# Mutating a minibinder against an HTH cro/C1-type domain-containing protein

The target is an HTH cro/C1-type domain-containing protein: MNIGSAIREIRQRKGITIAQICEGTGLSKGFMSQVENNKTSPSISTLETISIFLNVPLPYLLLEQKDRMKIIKKEERKYSVYGKDEQRIEHVAEQGGLRLSLVEISAGFPKENSPNAHEGEECHLVLRGKLEVQHGEDIAIVEEGDSFSWNACVPHIVRNIGEESALLLISSHAENRKRVY

The starting minibinder is: PIIVDVYVIEGGKRRRVAEVKNLNEEEVEELKEYLRENAEDPDVKVWIEPTGEPGRVRIVVEASAEEVVKILFRI

Structure prediction before any mutation:
């Protein structure tokens, strides 16, 4: 963890001098220099003081590079195609236990009544098409612009009952989620 | 990037049930382990085979098509 490097980067980006941050935090220039050069391990209290002065959340100072902003370009998305291209999942983004997916379902699919159940909770937004959704004993018809949500551990199925492909934007969450394709 | 064809062996017959695209080598191994970890049979055989096509491999699962699709197509 290179907390000192993060502090210096943020300070410099905001145009803040060593003298200014020392004056605002009450820290000596020598100590601040040692912190920024990773020559000392500042206390949590000291880091909080610095974070407040820099106007950034303390957790941001603690971020490793792998935990910073992630960008997935459209052409780099992972995606899965099922059957003879009747259903597909495009993996748009993920962060911790959160996932964002685009799901496309061909008209009239799936053909079988084979409900699934799995861990997590989901919110669905219908971007295109007309769908019959079933969750346990509840059945509803949803159309473009409609949303629905459920706990995925209850058997559920989404059927495209329209005449064109349906498109769903799905946000899902599960604790301790492993990578899913 | 790697493309993975997911096959099942069901009643002695092989059938492709999914195609997963834009993976790297680590993600191919993760997909294999994901299928193994989520299968009903803890002793299920799951393995990777070459296809002869660069950038394309096969993962084979000794389980039903229904089971494997349910593991993969979670919406």
């Amino acid at each position: 963890m290179n907390i000192g490097s993060a502090i210096r980067e943020i300070r410099q980006r905001k145009g803040i001098t060593i003298a200014q941050i020392c004056e605002g935090t009450g820290l000596s220039k020598g100590f601040m220099s040692q912190v920024e050069n990773n020559k000392t391990s500042p206390s949590i209290s000291t880091l909080e003081t610095i974070s407040i002065f820099l106007n950034v959340p303390l957790p941001y100072l603690l971020l490793e590079q792998k935990d910073r902003m992630k960008i997935i370009k459209k052409e780099e998305r992972k995606y899965s195609v099922y059957g003879k291209d009747e259903q597909r999942i495009e993996h748009v983004a993920e962060q911790g236990g959160l996932r964002l997916s685009l799901v496309e379902i061909s008209a009239g699919f799936p053909k079988e009544n084979s409900p699934n159940a799995h861990e997590g909770e989901e919110c669905h937004l219908v971007l295109r098409g007309k769908l019959e959704v079933q969750h346990g004993e509840d059945i509803a018809i949803v159309e473009e612009g409609d949303s629905f949500s459920w706990n995925a551990c209850v058997p559920h199925i989404v059927r495209n009952i329209g005449e064109e492909s349906a498109l769903l934007l799905i946000s899902s969450h599960a604790e301790n989620r492993k990578r899913v394709y | 990037p790697i493309i993975v064809d997911v096959y099942v062996i069901e009643g002695g017959k092989r059938r492709r049930v999914a195609e997963v695209k834009n993976l790297n080598e680590e993600e191919v191994e993760e997909l294999k382990e994901y299928l193994r970890e989520n299968a009903e049979d803890p002793d299920v055989k799951v393995w990777i085979e070459p296809t002869g096509e660069p950038g394309r491999v096969r993962i084979v699962v000794e389980a039903s098509a229904e089971e494997v699709v349910k593991i993969l197509f979670r919406i």

All structures and binding effects described here are predicted by computation, not measured in a laboratory.

1. The first candidate carries K21W, in the binder's second strand, where Lys21 rests against target Tyr79 and shares a backbone hydrogen bond with it. The computed result is tighter binding, so K21W is carried forward. Trp21 keeps both contacts, and its broad aromatic ring plausibly covers the tyrosine better than a flexible lysine does.

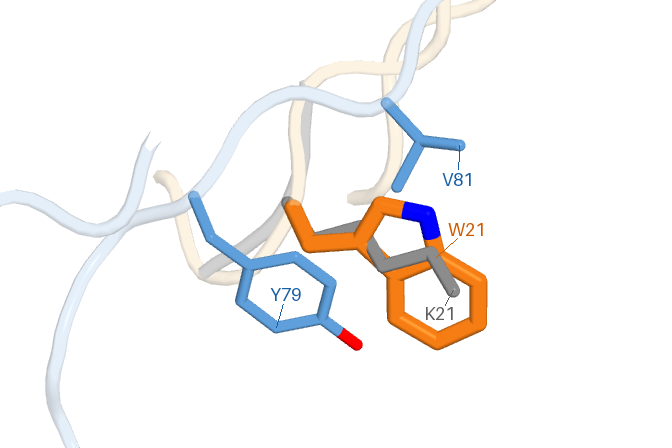
K21W beside target Tyr79 and Val81, with the old side chain gray, the new one orange and target residues blue. Only one of the repeated predictions is pictured each time, with dashes for its possible hydrogen bonds; the description keeps to bonds found in a majority of the models.

2. Next comes E27P+I75V. Binder Glu27, in the first helix, forms salt bridges with target Lys78 and Arg179 and a hydrogen bond with Tyr181, while the binder's terminal Ile75 nestles among target Ile89, Val103, Val158 and Ile170. Against the best design so far, this candidate ranks lower for predicted binding and is dropped. Pro27 makes no lasting contact, and Val75 no longer reaches target Val158. Either the lost charge pairing or the smaller hydrophobic group could be responsible.

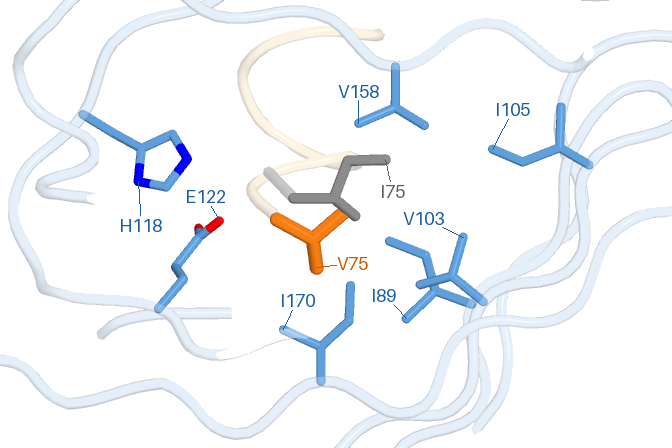
I75V among target residues including Ile89, Val103, Val158 and Ile170.

3. V17A+E19L alters the second strand, where Val17 grazes target Val81, Tyr82 and Gly83, and Glu19 pairs its backbone with target Val81. The predicted affinity trails far behind that of the best design so far. Leu19 keeps the pairing and Ala17 adds a backbone bond to target Gly83, but binder Ile75 loses its packing against target Ile89 and Val158. These contacts do not readily explain so large a drop, and neither mutation can be singled out.

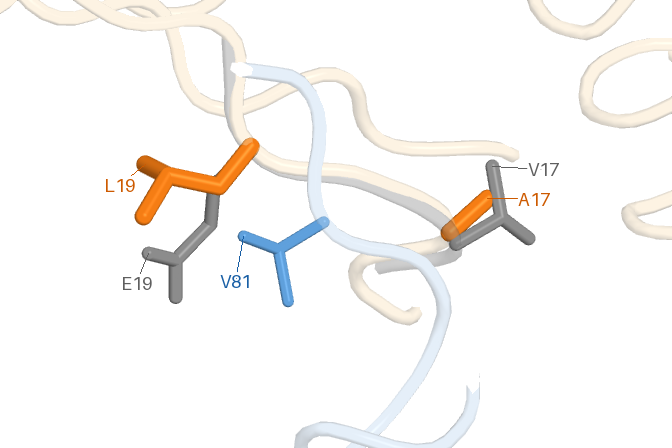
V17A+E19L beside target Val81.

4. V20I adds a methyl group to a strand residue that only brushes target Tyr79, Ser80 and Tyr181. With this mutation, modelled affinity holds steady, and Val20 stays. Ile20 sits against target Tyr181, while binder Glu27 loses its hydrogen bond to that residue, so a small gain may offset a small loss.

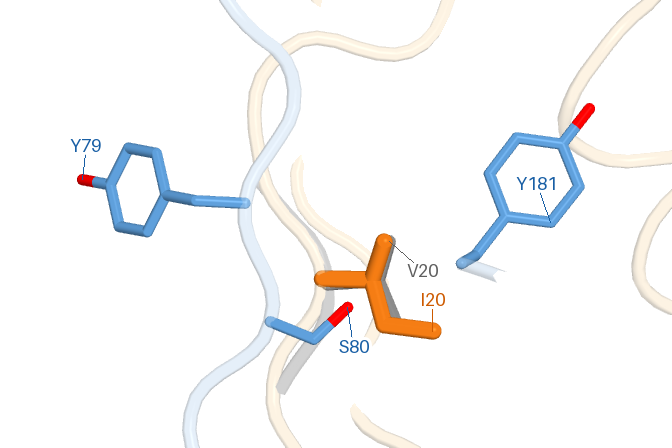
V20I near target Tyr79, Ser80 and Tyr181.

5. V20I+L72P combines that mutation with one in the second helix, where Leu72 lies against target Tyr82 and hydrogen-bonds to it through the backbone. The candidate seems, in the prediction, to bind less strongly than the best design so far. Pro72 has no stable contact, and binder Glu66 and Lys70 lose their hydrogen bonds to target Ser114. Since V20I alone is neutral, the likely cause is proline, which lacks a backbone NH and can distort a helix.

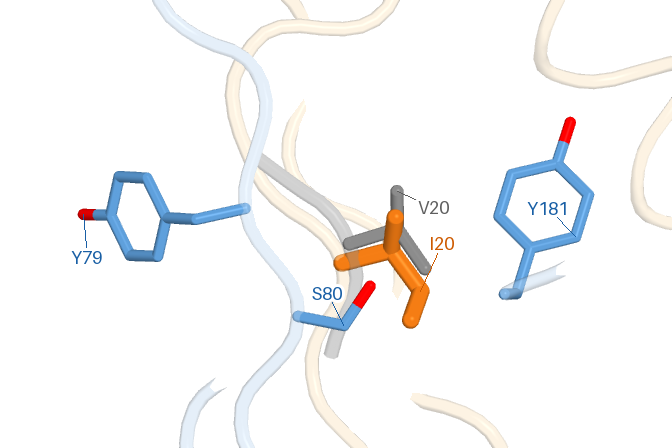
The V20I mutation of V20I+L72P, with target Tyr79, Ser80 and Tyr181.

6. E66S shortens a second-helix glutamate that hydrogen-bonds to target Ser114. It is predicted to be a wash and is not kept. Ser66 hardly reaches that serine, and binder Ile75 loses contacts with target Ile89 and His156. The glutamate's bond apparently adds little, as is common when water can stand in for a polar partner.

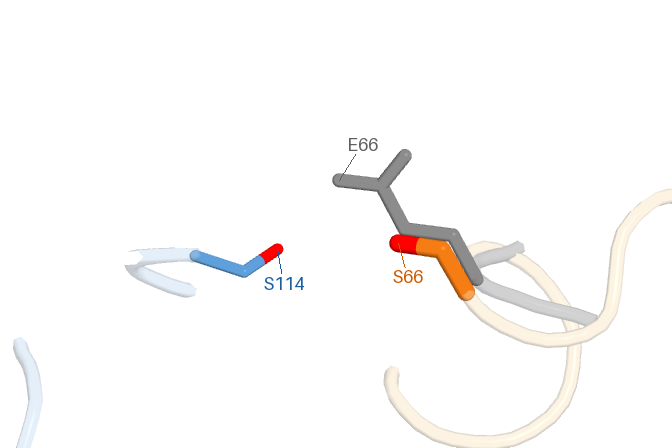
E66S beside target Ser114.

7. N22K replaces a strand asparagine that hydrogen-bonds to the backbone of target Glu75 and Arg77 and leans on Lys78. Computed binding is essentially unaltered, so Asn22 remains. Lys22 keeps the bond to target Glu75, adds one from its backbone to Lys78, and lies along Lys78 and Tyr79. These contacts may compensate for the lost bond to target Arg77.

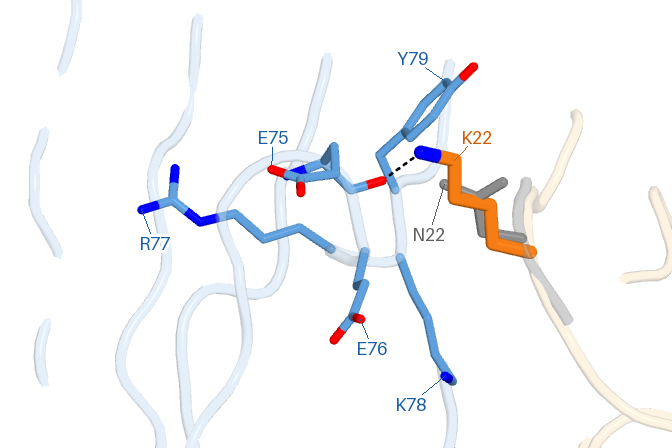
N22K with the target segment from Glu75 to Tyr79.

8. N22V puts a branched, nonpolar residue in place of the same asparagine, next to target Glu75, Arg77 and Lys78. Compared with the best design so far, it ranks far lower for predicted binding. Val22 merely skims target Arg179 and Tyr181, and binder Glu27 stops packing against target Lys78. Unlike asparagine and lysine, valine has no side-chain donor for the target's backbone, which probably explains the difference.

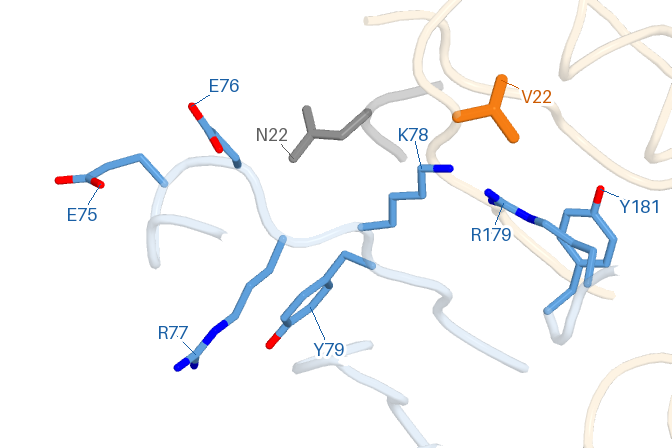
N22V with target Glu75 to Tyr79, Arg179 and Tyr181.

9. E27D+Y34F changes the first helix, where Glu27 pairs with target Lys78 and Arg179, and Tyr34 rests on target Arg179 and Val180. The predicted affinity exceeds that of the best design so far, and both mutations join K21W. Asp27 keeps the salt bridges, Phe34 stays on target Val180, and the backbone bond of binder Ile75 moves from target His156 to His124. A shorter acid may be easier to hold in place, and a ring without a hydroxyl easier to bury, but the credit cannot be divided.

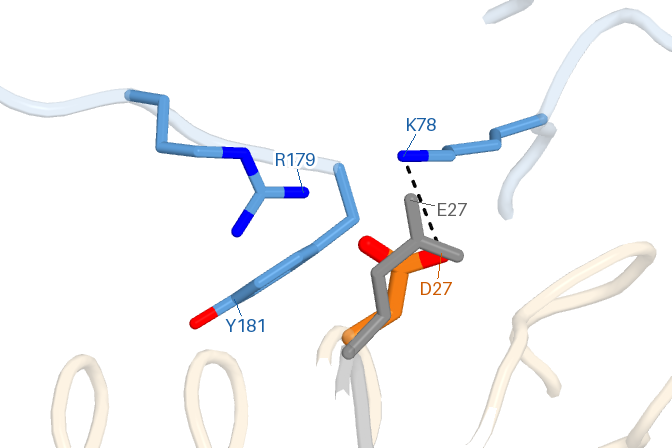
E27D with target Lys78, Arg179 and Tyr181.

10. V20I is now made in the updated design, where Val20 still lightly touches target Tyr79, Ser80 and Tyr181. With the binder so modified, predicted affinity stays level, and valine is retained. Ile20 meets target Ser80 and binder Asp27 settles against target Tyr181, a reminder that added contacts need not add predicted strength.

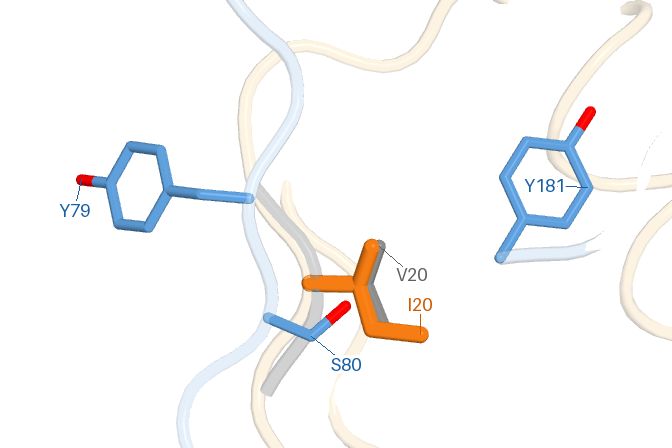
V20I in the updated design, beside target Tyr79, Ser80 and Tyr181.

11. F73Q swaps a ring for an amide in the second helix. Phe73 contacts target Tyr82, Gln87, Ile89 and Val103, and its backbone bonds to Asn116. In the model, the candidate appears to bind more strongly than the best design so far, and F73Q is adopted. Gln73 retains only target Tyr82 and Ile89, while binder Ile75 leaves target Val103, His124 and Val158 and bonds to Ser172. Binder Glu66 also gains packing against target Ser114. Removing the bulky ring may let the end of the binder seat more comfortably.

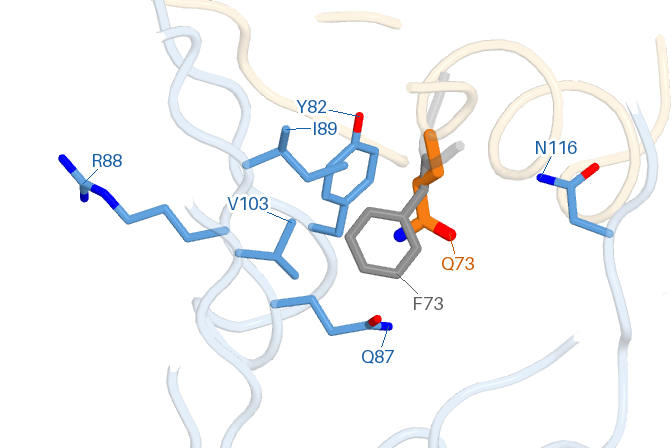
F73Q among target residues including Tyr82, Gln87, Ile89, Val103 and Asn116.

12. L72Y enlarges the leucine that lies against target Tyr82. The prediction is a large setback. Tyr72 keeps the leucine's contacts and reaches target Tyr181, but binder Gln73 comes off target Ile89 and binder Glu66 loses its packing with target Ser114. The larger ring may push the helix out of position.

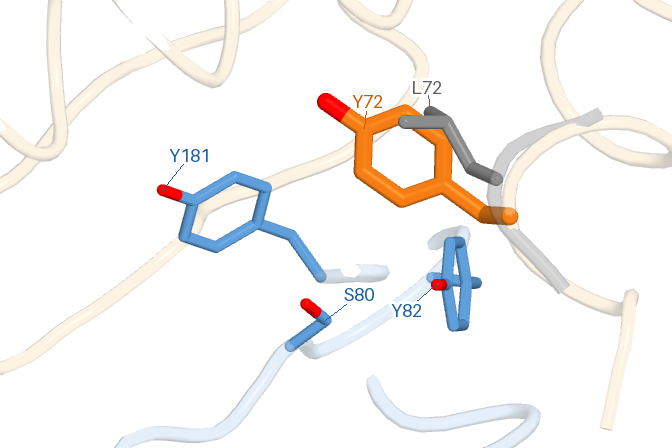
L72Y with target Ser80, Tyr82 and Tyr181.

13. L31F places a ring in the first helix, where Leu31 just grazes target Val180. The computation gives weaker binding. Phe31 reaches target Tyr181, while binder Asp27 loses its packing there and binder Glu66 loses its own against target Ser114. The new contact perhaps comes at the expense of better ones.

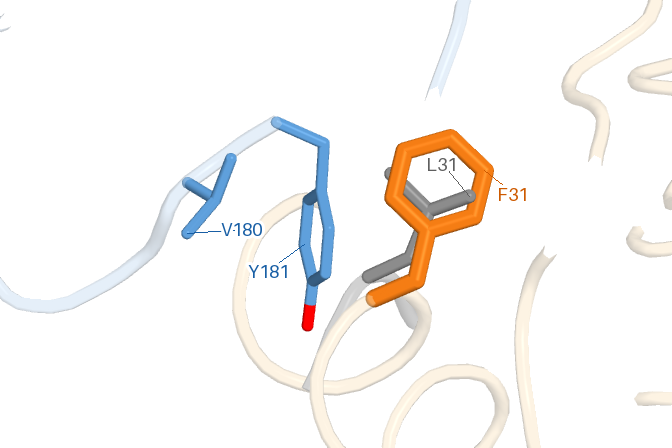
L31F beside target Val180 and Tyr181.

14. V69I lengthens a second-helix valine that sits against target Tyr82. It ranks about equally with the best design so far for predicted binding, and Val69 stays. Although larger, Ile69 makes only faint contact with that tyrosine, suggesting that this position plays a minor part.

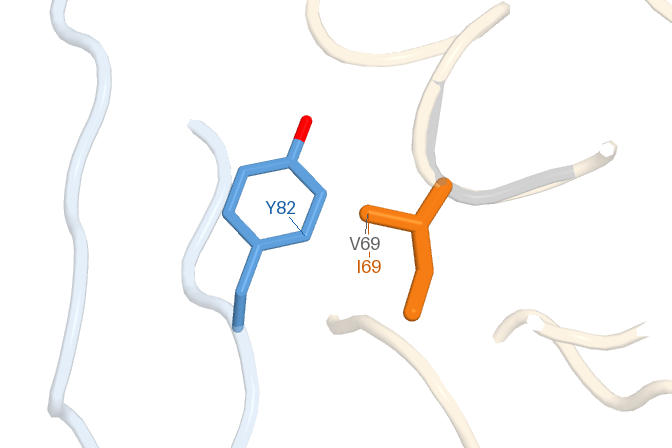
V69I beside target Tyr82.

15. I75F changes the binder's last residue, which now fits against target Ile89, Glu122 and Ile170 and bonds through its backbone to Ser172 and Arg177. The expected affinity falls short of that of the best design so far. Phe75 gives up all these contacts for a backbone bond to target Arg99. The rigid ring probably cannot fit where isoleucine does.

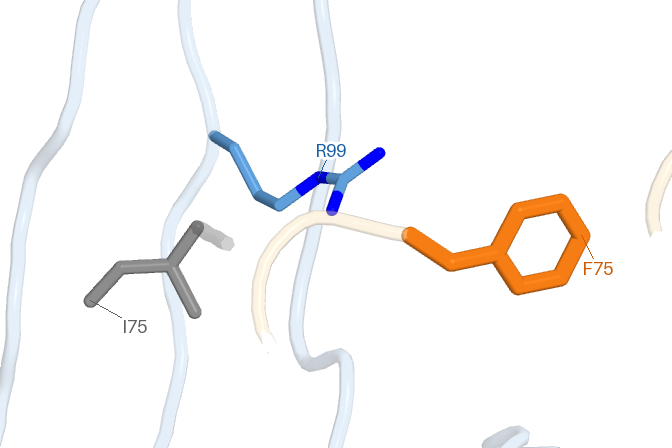
I75F near target Arg99, with the old binder laid onto the new pose.

16. E30L+L72E removes a charge from the first helix and adds one to the second. Glu30 scarcely meets target Arg179 and Tyr181, whereas Leu72 rests on target Tyr82. With these mutations, modelled affinity falls sharply. Leu30 lies against both of its target neighbors, but Glu72 finds no steady partner, and the second helix loses bonds to target Ser114 and Pro115. A charge at a hydrophobic contact is a plausible cause, though neither mutation is tested alone.

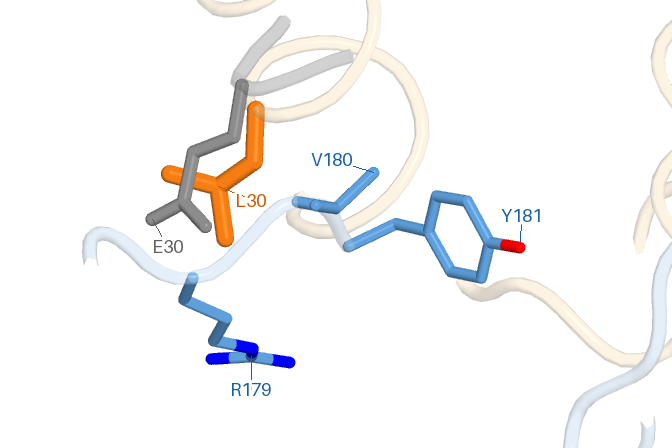
E30L with target Arg179, Val180 and Tyr181.

17. I75L moves the branch point of the side chain held by target Ile89, Glu122 and Ile170. By the prediction, this candidate seems to bind less strongly than the best design so far. Leu75 relocates to target Val180 and Tyr181, its backbone bonding to Arg99. Leucine and isoleucine are the same size, so the original site appears to select for shape.

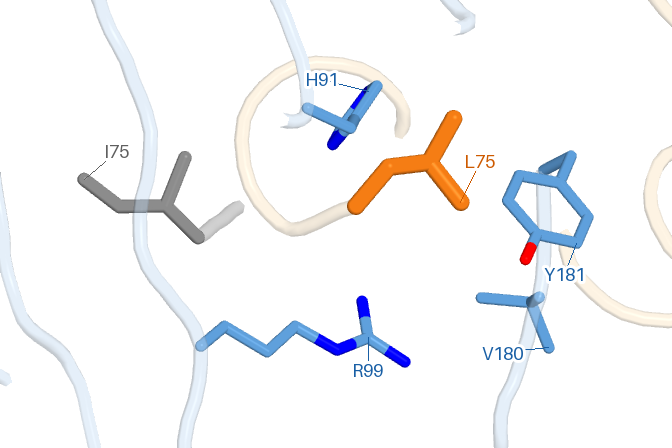
I75L with target His91, Arg99, Val180 and Tyr181, the old binder laid onto the new pose.

18. V20D puts an acid in place of Val20, which by now rests against target Tyr181. It is predicted to be a major setback. No reliable bound arrangement emerges, so new contacts cannot be described. Burying a charge may be costly here, and aspartate also suits a strand less well than valine or isoleucine.

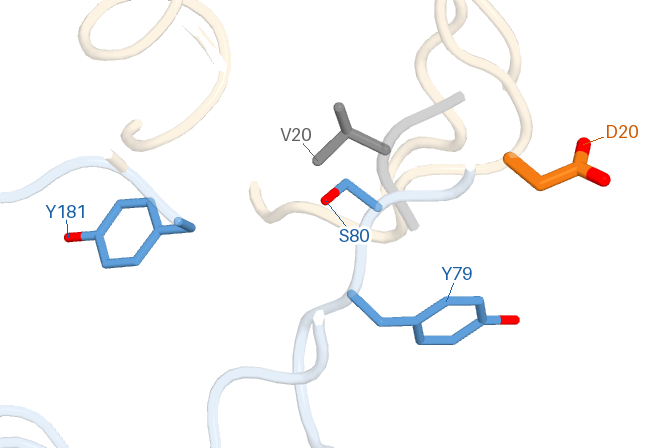
V20D laid onto the earlier design's pose, with target Tyr79, Ser80 and Tyr181.

The best design overall carries K21W+E27D+Y34F+F73Q and ranks far above the start for predicted binding: PIIVDVYVIEGGKRRRVAEVWNLNEEDVEELKEFLRENAEDPDVKVWIEPTGEPGRVRIVVEASAEEVVKILQRI

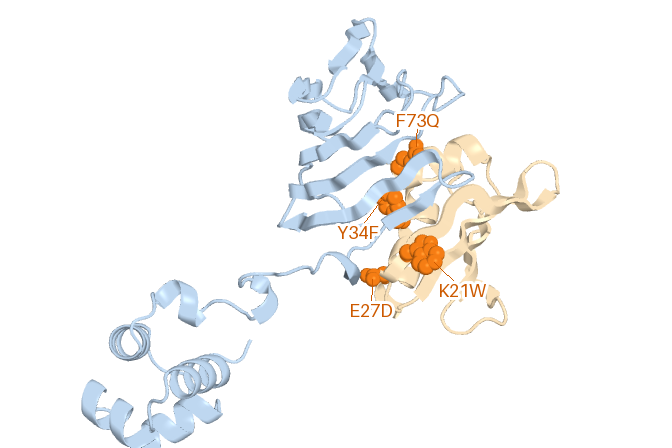
The final complex, with the target pale blue, the binder pale orange and the side chains of K21W+E27D+Y34F+F73Q as orange spheres.

The predictions favor a binder whose strand pairs, through positions 19 and 21, with the backbone of target Val81 and Tyr79. Along that strand they prefer valine or isoleucine at 20, tryptophan over lysine at 21, and a side-chain hydrogen-bond donor at 22. In the first helix, they favor an acid at 27 facing target Lys78 and a ring at 34 against target Val180, with Asp27 and Phe34 supported only as a pair.

At the binder's far end, they favor leucine at 72 against target Tyr82, glutamine over phenylalanine at 73, and isoleucine at 75 against target Ile89 and Ile170. Binder positions 66 and 69 tolerate the mutations tried. The predictions argue against aspartate at 20, valine at 22, aromatic rings at 31, 72 or 75, and leucine at 75. With less certainty, because the evidence comes from paired mutations, they also discourage proline or glutamate at 72, E27P+I75V and V17A+E19L.